# Side-chain changes in a minibinder against a DUF3788 family protein

The target is a DUF3788 family protein from Bacteria candidate phyla.

Target sequence: MKSEDPTKLITGLINFIRFAYSPEEKTKESKEGEKTIFFRKGGKSLCYIETKNGVYTVTVVIGASLNEKVQQADISLKAKDIFKKAKQFHDGKWLFFEIKTNRDIDDVKSLLAIKRPLRKK

Starting binder sequence: DKLVDALLEKLENIPENQINLVLDDYGERFPSKDPPTYRKFLKKLLTRLLKKMKSTKKNGKEAKDDGSSEERMTKIYEAILSKIKTLEYELAQ

Here is the predicted structure of the unmutated complex.
């Protein structure tokens, strides 16, 4: 079973974000073929997805007002470590996740739900 | 100004492989989405970075950082300059 193909994982995440949040999207591509998708809702970031040499990285920016919710969230020890080590900037902590497993996707989805609780419409 | 200083602090403190992402995020969020105005902002950022590099050099080589800080600032400089050149090319089209 190849359930943890990073390309399939990231495609599923993109489809989920589009379905669940109907976000604003902007795509940037470099001369070297690196792609970045900027997902935003209401002018505020949801996450950014980069493709670099077959490696997928998701960036989630967590505002300081959400720090307690993230500390209490049911996310992996890896994700909690990333959060703990991230520097607090005025716009939040910038969390960078390399996507390798389904757990990485689950962690990202949990963080998105903290930033924007799921609501239809 | 405050926006320039805040961005430099972030660039100095995130992973080096994420410098371009941070610059691109600021570009996508920049008010007016006016490339000439964003280009001017990037030039201010570059000027402030050069002042910091000069100040670091004046404090000497006794820093515990074996030139890692200078290498990082060079990478930030090259990333900013690359964005400026890309904007200038696009504006010429």
């Amino acid at each position: 079973m190849k359930s943890e193909d990073p390309t399939k994982l990231i495609t599923g995440l993109i489809n989920f974000i589009r379905f669940a949040y109907s976000p604003e999207e902007k795509t940037k591509e470099s001369k070297e073929g690196e792609k970045t998708i900027f997902f935003r809702k209401g002018g505020k970031s949801l996450c950014y997805i980069e493709t670099k040499n077959g490696v997928y990285t998701v960036t989630v920016v967590i505002g300081a007002s959400l720090n307690e919710k993230v500390q209490q969230a049911d996310i992996s020890l890896k994700a909690k470590d990333i959060f703990k080590k991230a520097k607090q900037f005025h716009d939040g902590k910038w969390l960078f996740f390399e996507i390798k497993t389904n757990r990485d996707i689950d962690d990202v989805k949990s963080l998105l739900a903290i930033k924007r609780p799921l609501r239809k419409k | 100004d405050k926006l320039v200083d805040a961005l430099l602090e972030k660039l100095e403190n995130i992973p080096e492989n994420q410098i371009n992402l941070v610059l691109d995020d600021y570009g996508e969020r920049f008010p007016s989405k006016d490339p000439p105005t964003y280009r001017k902002f990037l030039k201010k950022l570059l000027t402030r970075l050069l002042k910091k590099m000069k100040s670091t050099k004046k404090n000497g080589k006794e820093a515990k950082d074996d030139g890692s800080s200078e290498e990082r600032m060079t990478k930030i400089y090259e990333a900013i300059l690359s964005k400026i050149k890309t904007l200038e090319y696009e504006l010429a089209q």

Every structure and outcome below is a computer prediction, and none is a laboratory measurement.

## Mutant 1: E28L

The starting design serves as the first reference. In the binder's second helix, E28 lies against target F38.

The prediction flags E28L as a gain in affinity. L28 keeps the contact with F38, while binder R29 no longer sits beside the similarly charged target R40. Leucine probably suits an aromatic neighbor better than glutamate does, since it can cover the ring without taking a charge out of water. This mutant becomes the reference.

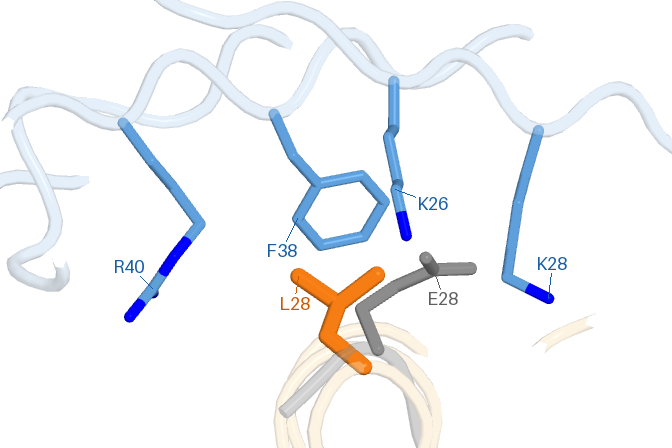
Close-up of E28L near target K26, K28, F38 and R40, with the old side chain in gray, the new one in orange and target residues in blue. Each close-up shows one of several predicted models, with close polar atoms joined by dashes; only those that persist from model to model count as bonds in the text.

## Mutant 2: K10R + Q18R + D25I

Binder K10, in the first helix, rests on target F89 and W94 and forms a salt bridge with target D91. In the second helix, Q18 touches target F96, while D25 pairs with target R40, hydrogen-bonds to target Y48 and touches W94.

According to the prediction, this mutant binds far worse than the reference, and no reliable bound structure emerges. Isoleucine can make neither of D25's polar bonds, which is a plausible cause, although the arginines may also contribute. The reference stands.

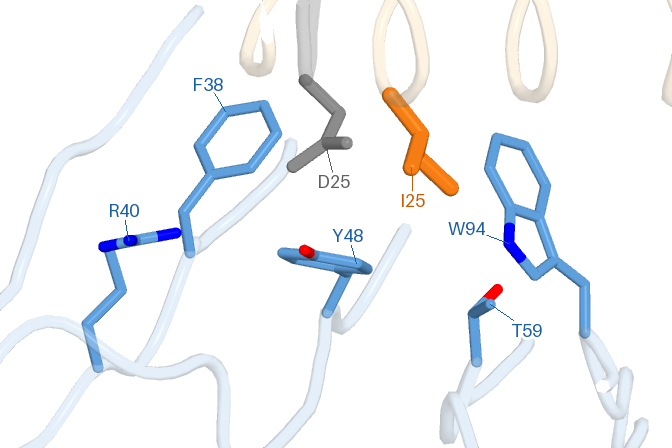
Close-up of D25I with target F38, R40, Y48, T59 and W94.

## Mutant 3: L21F

Binder L21, in the second helix, nestles among target F38, Y48, E50 and T59, all on β-strands.

With L21F, predicted affinity falls sharply, and the model cannot place the binder with confidence. This single change preserves hydrophobicity, so shape is the likely problem: a rigid ring may not fit where the smaller, branched leucine does. L21 is retained.

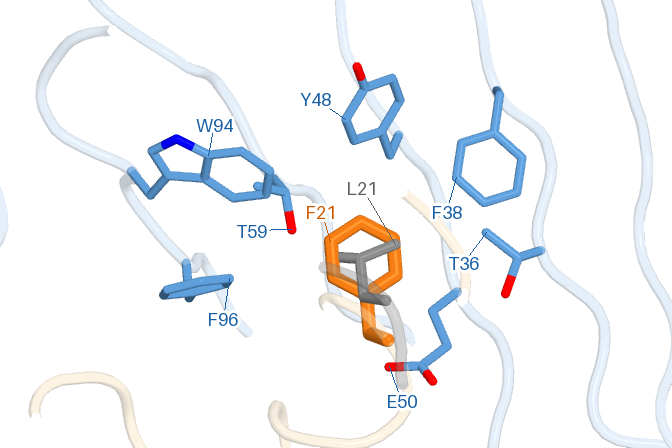
Close-up of L21F with target residues including F38, Y48, E50 and T59.

## Mutant 4: L21Y + D24E

The same binder leucine now becomes tyrosine. One helical turn away, D24, which touches target K28 and F38, grows by a methylene group.

Against the reference, the pair is predicted to bind much more weakly, with no well-defined complex. The result agrees with L21F and suggests again that a ring fits poorly at position 21. It says little about D24E itself. Neither change is kept.

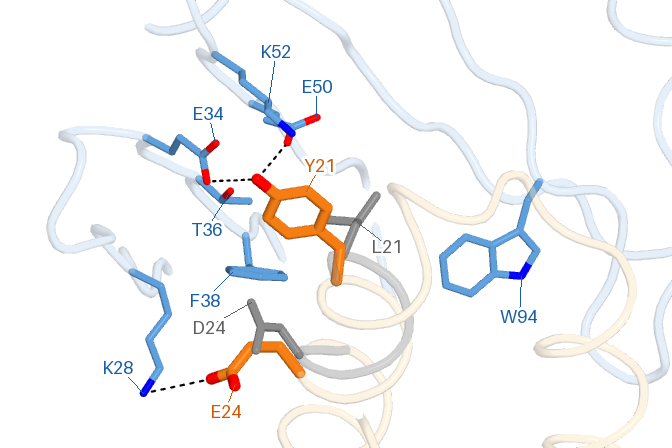
Close-up of L21Y + D24E with target residues including K28, T36, F38 and E50.

## Mutant 5: A6S + K10V + Y26D

Binder A6 only grazes target H90, and binder Y26 grazes target H90 and D91. K10 does more, lying along target F89 and W94 with its charged tip at D91.

The model signals a large loss of affinity and leaves the binder's position uncertain. Valine lacks both the reach and the charge of lysine, and Y26D could put a negative charge near D91. Either might explain the result, and the mutant is set aside.

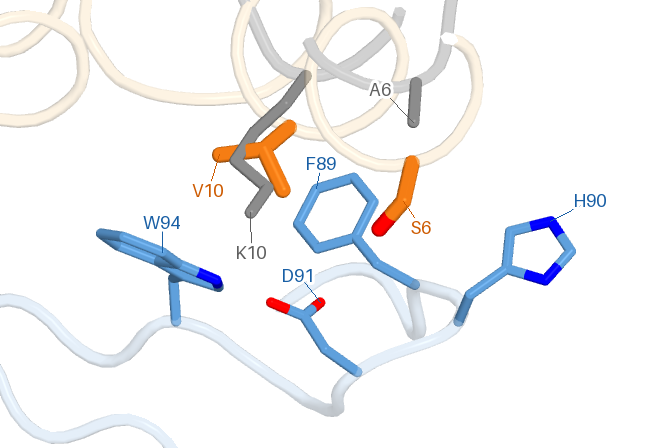
Close-up of K10V and A6S with target F89, H90, D91 and W94.

## Mutant 6: N17D + D25K

Binder N17, early in the second helix, makes only glancing contact with target K52. Binder D25 supplies the salt bridge to target R40 and the hydrogen bond to target Y48.

The prediction has this mutant binding far worse than the reference, without a dependable docked arrangement. Reversing the charge at position 25 would turn attraction to R40 into repulsion. That is the likelier explanation, though N17D is not tested separately. Both changes are dropped.

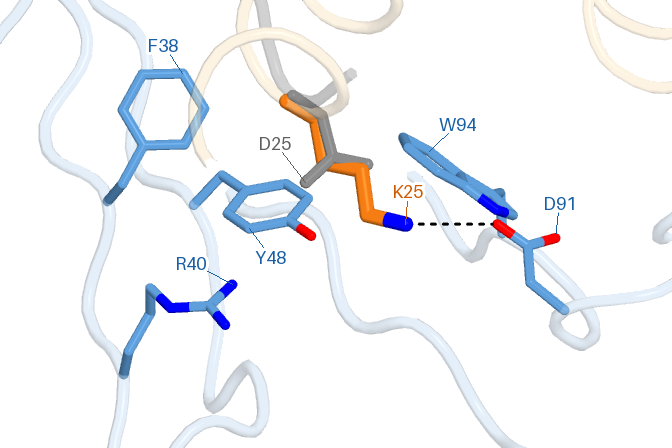
Close-up of D25K with target F38, R40, Y48, D91 and W94.

## Mutant 7: L21H + D24R + D25F

These changes replace much of the second helix's binding face: L21 beside target F38 and Y48, D24 beside target K28, and D25 opposite target R40.

With all three, computed affinity drops steeply and the binding mode is unresolved. Each has a plausible cost. Histidine brings another ring to position 21, arginine puts a positive charge near K28, and phenylalanine cannot form a salt bridge with R40. Their shares cannot be separated, and the reference is unchanged.

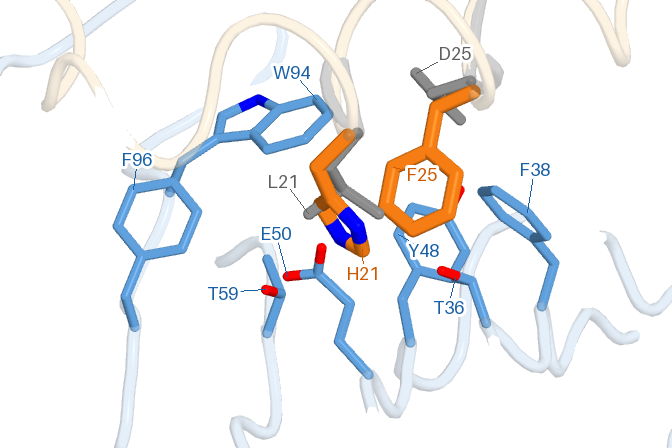
Close-up of L21H and D25F, with the mutant laid onto the reference's pose, near target residues including F38, Y48, T59 and W94.

## Mutant 8: N13H + S82A

Binder N13, in the first helix, touches the target loop residues K87 and F89 and hydrogen-bonds to K87. S82, in the fourth helix, has no persistent contact with the target.

Compared with the reference, the mutant is expected to bind about equally well. H13 touches the same residues without the hydrogen bond, and A82 also makes no lasting contact. The bond therefore seems dispensable here. With no gain, neither change is adopted.

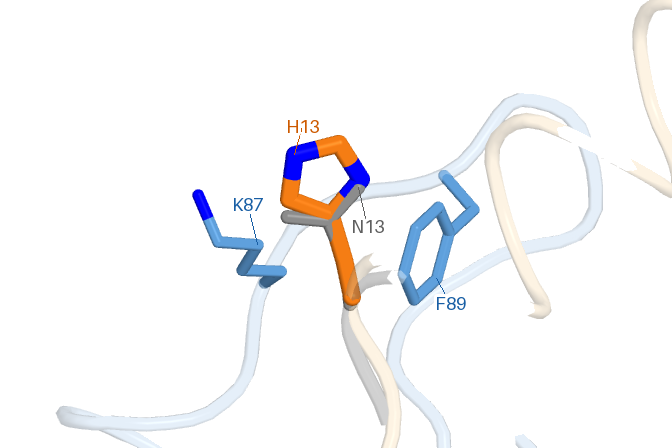
Close-up of N13H with target K87 and F89.

## Mutant 9: K10R + D24E

Both changes preserve charge and lengthen a side chain. Binder K10 contacts target F89, D91 and W94, and binder D24 contacts target K28 and F38.

The prediction marks this pair as a large loss of affinity, and it yields no trustworthy complex. The contacts do not explain why such conservative changes have so large an effect in this background. The reference stays.

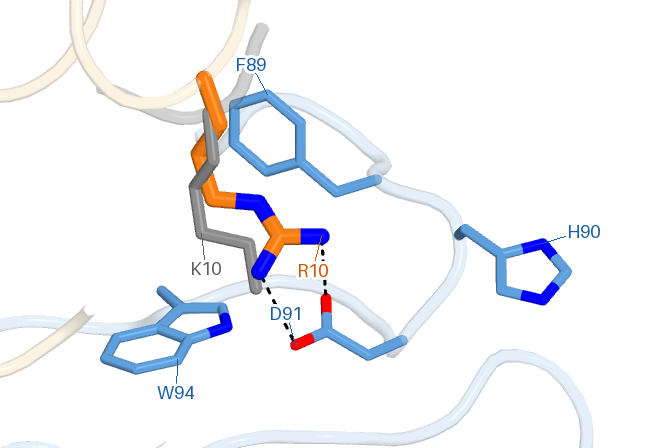
Close-up of K10R with target F89, H90, D91 and W94.

## Mutant 10: Y26Q + K83R

Binder Y26 brushes target H90 and D91, while K83, in the fourth helix, has no regular partner on the target.

According to the model, this mutant binds better than the reference. Neither new residue makes an obviously favorable contact: Q26 has no steady partner, and R83 approaches the positive target K28. Elsewhere, however, binder D24 gains a salt bridge with K28, and binder R29 gains one with D91. The benefit may be indirect, through a small shift in how the second helix sits. Both changes enter the reference.

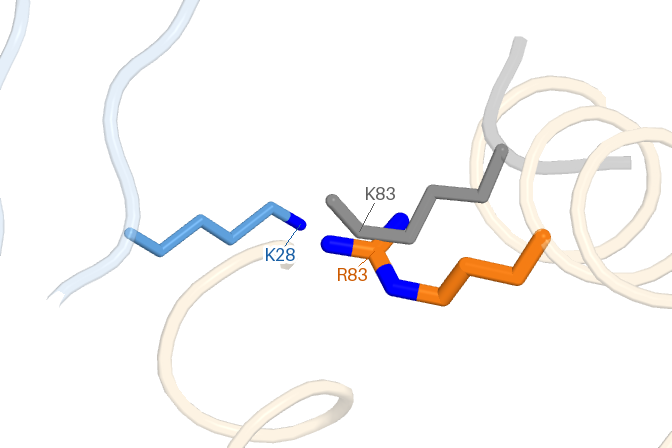
Close-up of K83R with target K28.

## Mutant 11: A6N + E9D

Both positions lie in the binder's first helix. A6 now has no consistent target contact, and E9 forms a salt bridge with target K87.

With A6N + E9D, predicted affinity rises. N6 reaches target H90, and the shorter D9 keeps the salt bridge while also touching target F89. Closer coverage of this loop probably outweighs two apparent costs: binder N13 loses its hydrogen bond to K87, and binder R29 returns to the side of target R40. The pair is carried forward.

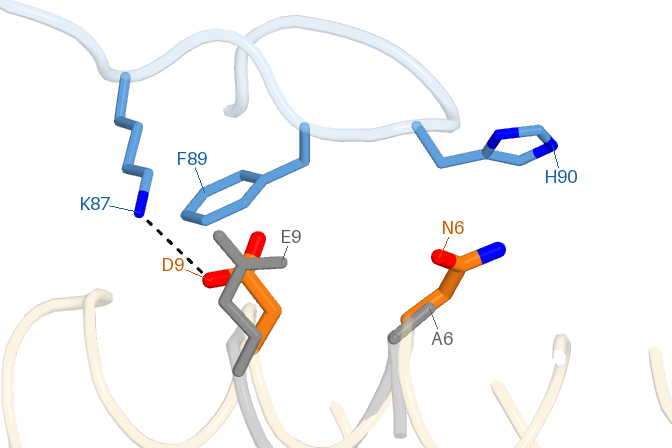
Close-up of E9D and A6N with target K87, F89 and H90.

## Mutant 12: D9Y + Q18Y + L28E

Binder D9 contacts target K87 and F89. Q18 hydrogen-bonds to target E50 and touches target F96, and L28 lies against target K26 and F38.

Relative to the reference, the mutant is predicted to bind far worse, and its placement is unreliable. It gives up the charge that pairs with K87, adds bulk near E50 and reverses the earlier E28L gain. Any of these could contribute, so all three changes are left behind.

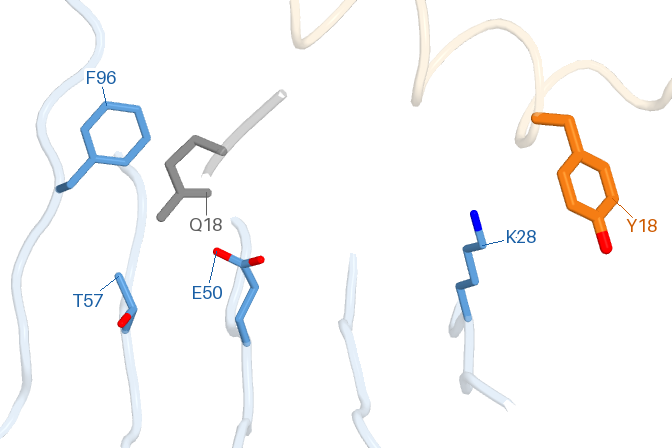
Close-up of Q18Y, with the mutant laid onto the reference's pose, near target K28, E50, T57 and F96.

## Mutant 13: I14L + Q18K + G27K

Binder I14, in the loop between the first two helices, touches target F89. Q18 contacts target E50 and F96, and G27, in the second helix, has no stable contact.

The prediction points to a gain in affinity. L14 spans target F89, W94 and F96, perhaps because leucine branches farther from the backbone than isoleucine does. K18 stays against F96 and replaces the hydrogen bond to E50 with a salt bridge. Binder K10 also fits more closely against target D91, while K27 finds no steady partner. Wider aromatic contact and the new charge pair are both credible causes. All three changes pass into the reference.

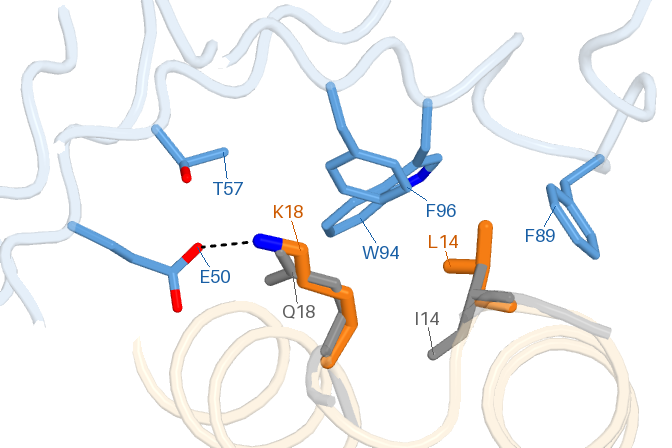
Close-up of Q18K and I14L with target E50, T57, F89, W94 and F96.

## Mutant 14: K10R + T86E

Binder K10 lies against target F89 and W94 and pairs with target D91. T86, in the fourth helix, makes no sustained contact.

By the prediction, this mutant binds about as well as the reference. R10 reproduces the lysine's contacts, and E86 gains no partner. Binder N6 adds a hydrogen bond to target H90, and binder R29 loosens its contact with target R40, with no net benefit. Arginine can apparently do the lysine's job in this background. The reference is retained.

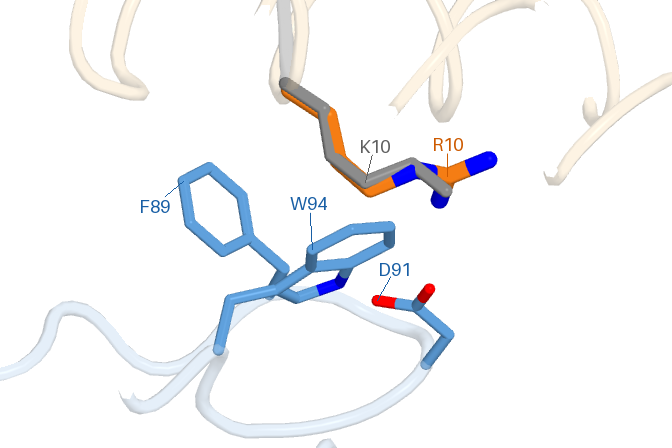
Close-up of K10R with target F89, D91 and W94.

## Mutant 15: K10R + E16D + D24E

The changes of mutant 9 return, joined by one at binder E16, which has no regular target contact. K10 pairs with target D91, and D24 pairs with target K28 and touches target F38.

With this combination, computed affinity stays about where it was. R10 keeps the lysine's contacts, D16 makes none that last, and the longer E24 forms salt bridges with target K26 and K28. Among other small shifts, binder K27 comes near those same lysines, and repulsion may offset the added bridge. The contrast with mutant 9 suggests that the surrounding sequence determines whether these changes are tolerated. None is kept.

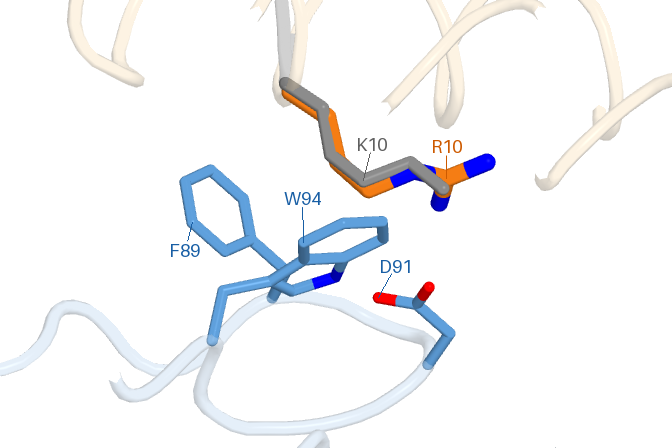
Close-up of K10R with target F89, D91 and W94.

## Mutant 16: N13H

Binder N13 now touches target K87 and F89 without a hydrogen bond.

Set against the reference, N13H is predicted to bind equally well. Histidine keeps these contacts and adds a hydrogen bond to K87. In mutant 8 the same change came with the loss of such a bond, also without effect, so the bond probably contributes little over hydrogen bonding with water. N13 stays.

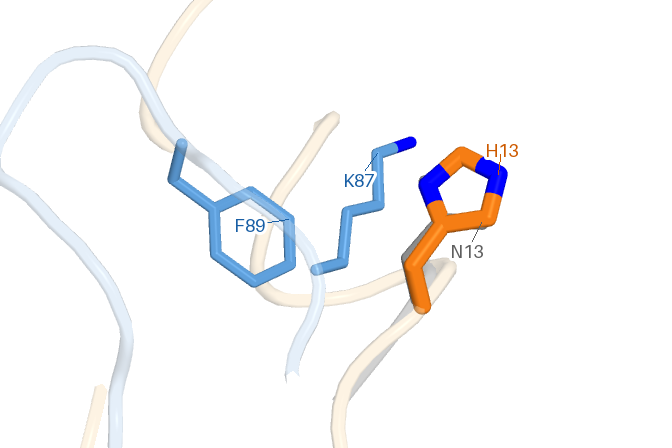
Close-up of N13H with target K87 and F89.

## Mutant 17: K10R + L23I + D24E

Binder K10 and D24 again start from their salt bridges with target D91 and K28, respectively. L23, in the second helix, has no persistent target contact.

The model indicates essentially no change in affinity. R10 preserves the lysine's contacts, and I23 gains none. As in mutant 15, E24 reaches target K26 and K28 while binder K27 draws near both, so attraction and repulsion may cancel. The reference holds.

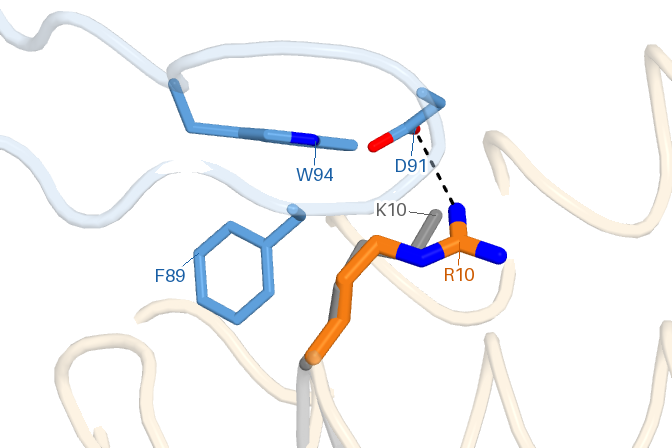
Close-up of K10R with target F89, D91 and W94.

## The final design

The best design is mutant 13, which carries A6N, E9D, I14L, Q18K, Y26Q, G27K, E28L and K83R. It is predicted to bind far better than the starting design, with a confidently modelled interface.

Final binder sequence: DKLVDNLLDKLENLPENKINLVLDDQKLRFPSKDPPTYRKFLKKLLTRLLKKMKSTKKNGKEAKDDGSSEERMTKIYEAILSRIKTLEYELAQ

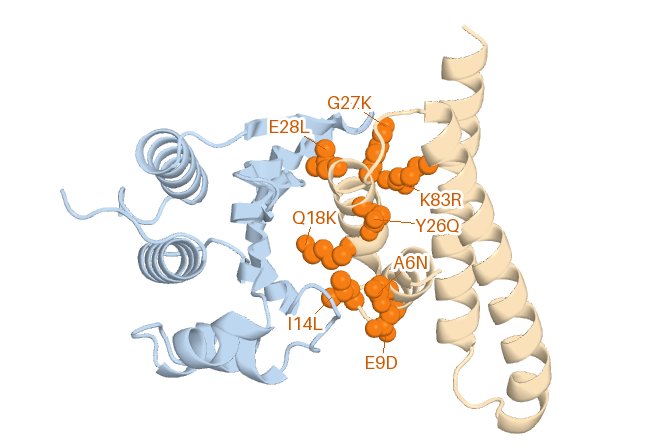
The whole final complex, with the target in pale blue, the binder in pale orange and side chains that differ from the start as orange spheres.

## What this target wants from a binder

The predictions favor aliphatic side chains against the target's aromatic residues. Binder L21 sits among target F38, Y48 and W94, L14 spans target F89, W94 and F96, and L28 covers F38. Binder P15 and V22 add contact with F96 and W94, respectively. Only the leucines at 21 and 28 are supported by single changes.

Around this patch, the predictions favor complementary charges. Acidic binder residues at 9, 24 and 25 meet target K87, K28 and R40, and basic ones at 10, 18 and 29 meet target D91 and E50. Long side chains suit positions 10 and 18, where they can also lie along aromatic rings. Binder N6 extends the interface to target H90, and position 13 accepts asparagine or histidine.

The clearest thing to avoid is a ring at binder position 21. Replacing D25, or putting valine at 10, also accompanies large predicted losses, though always alongside other changes. K10R and D24E bring no predicted gain and appear to be tolerated only in some backgrounds.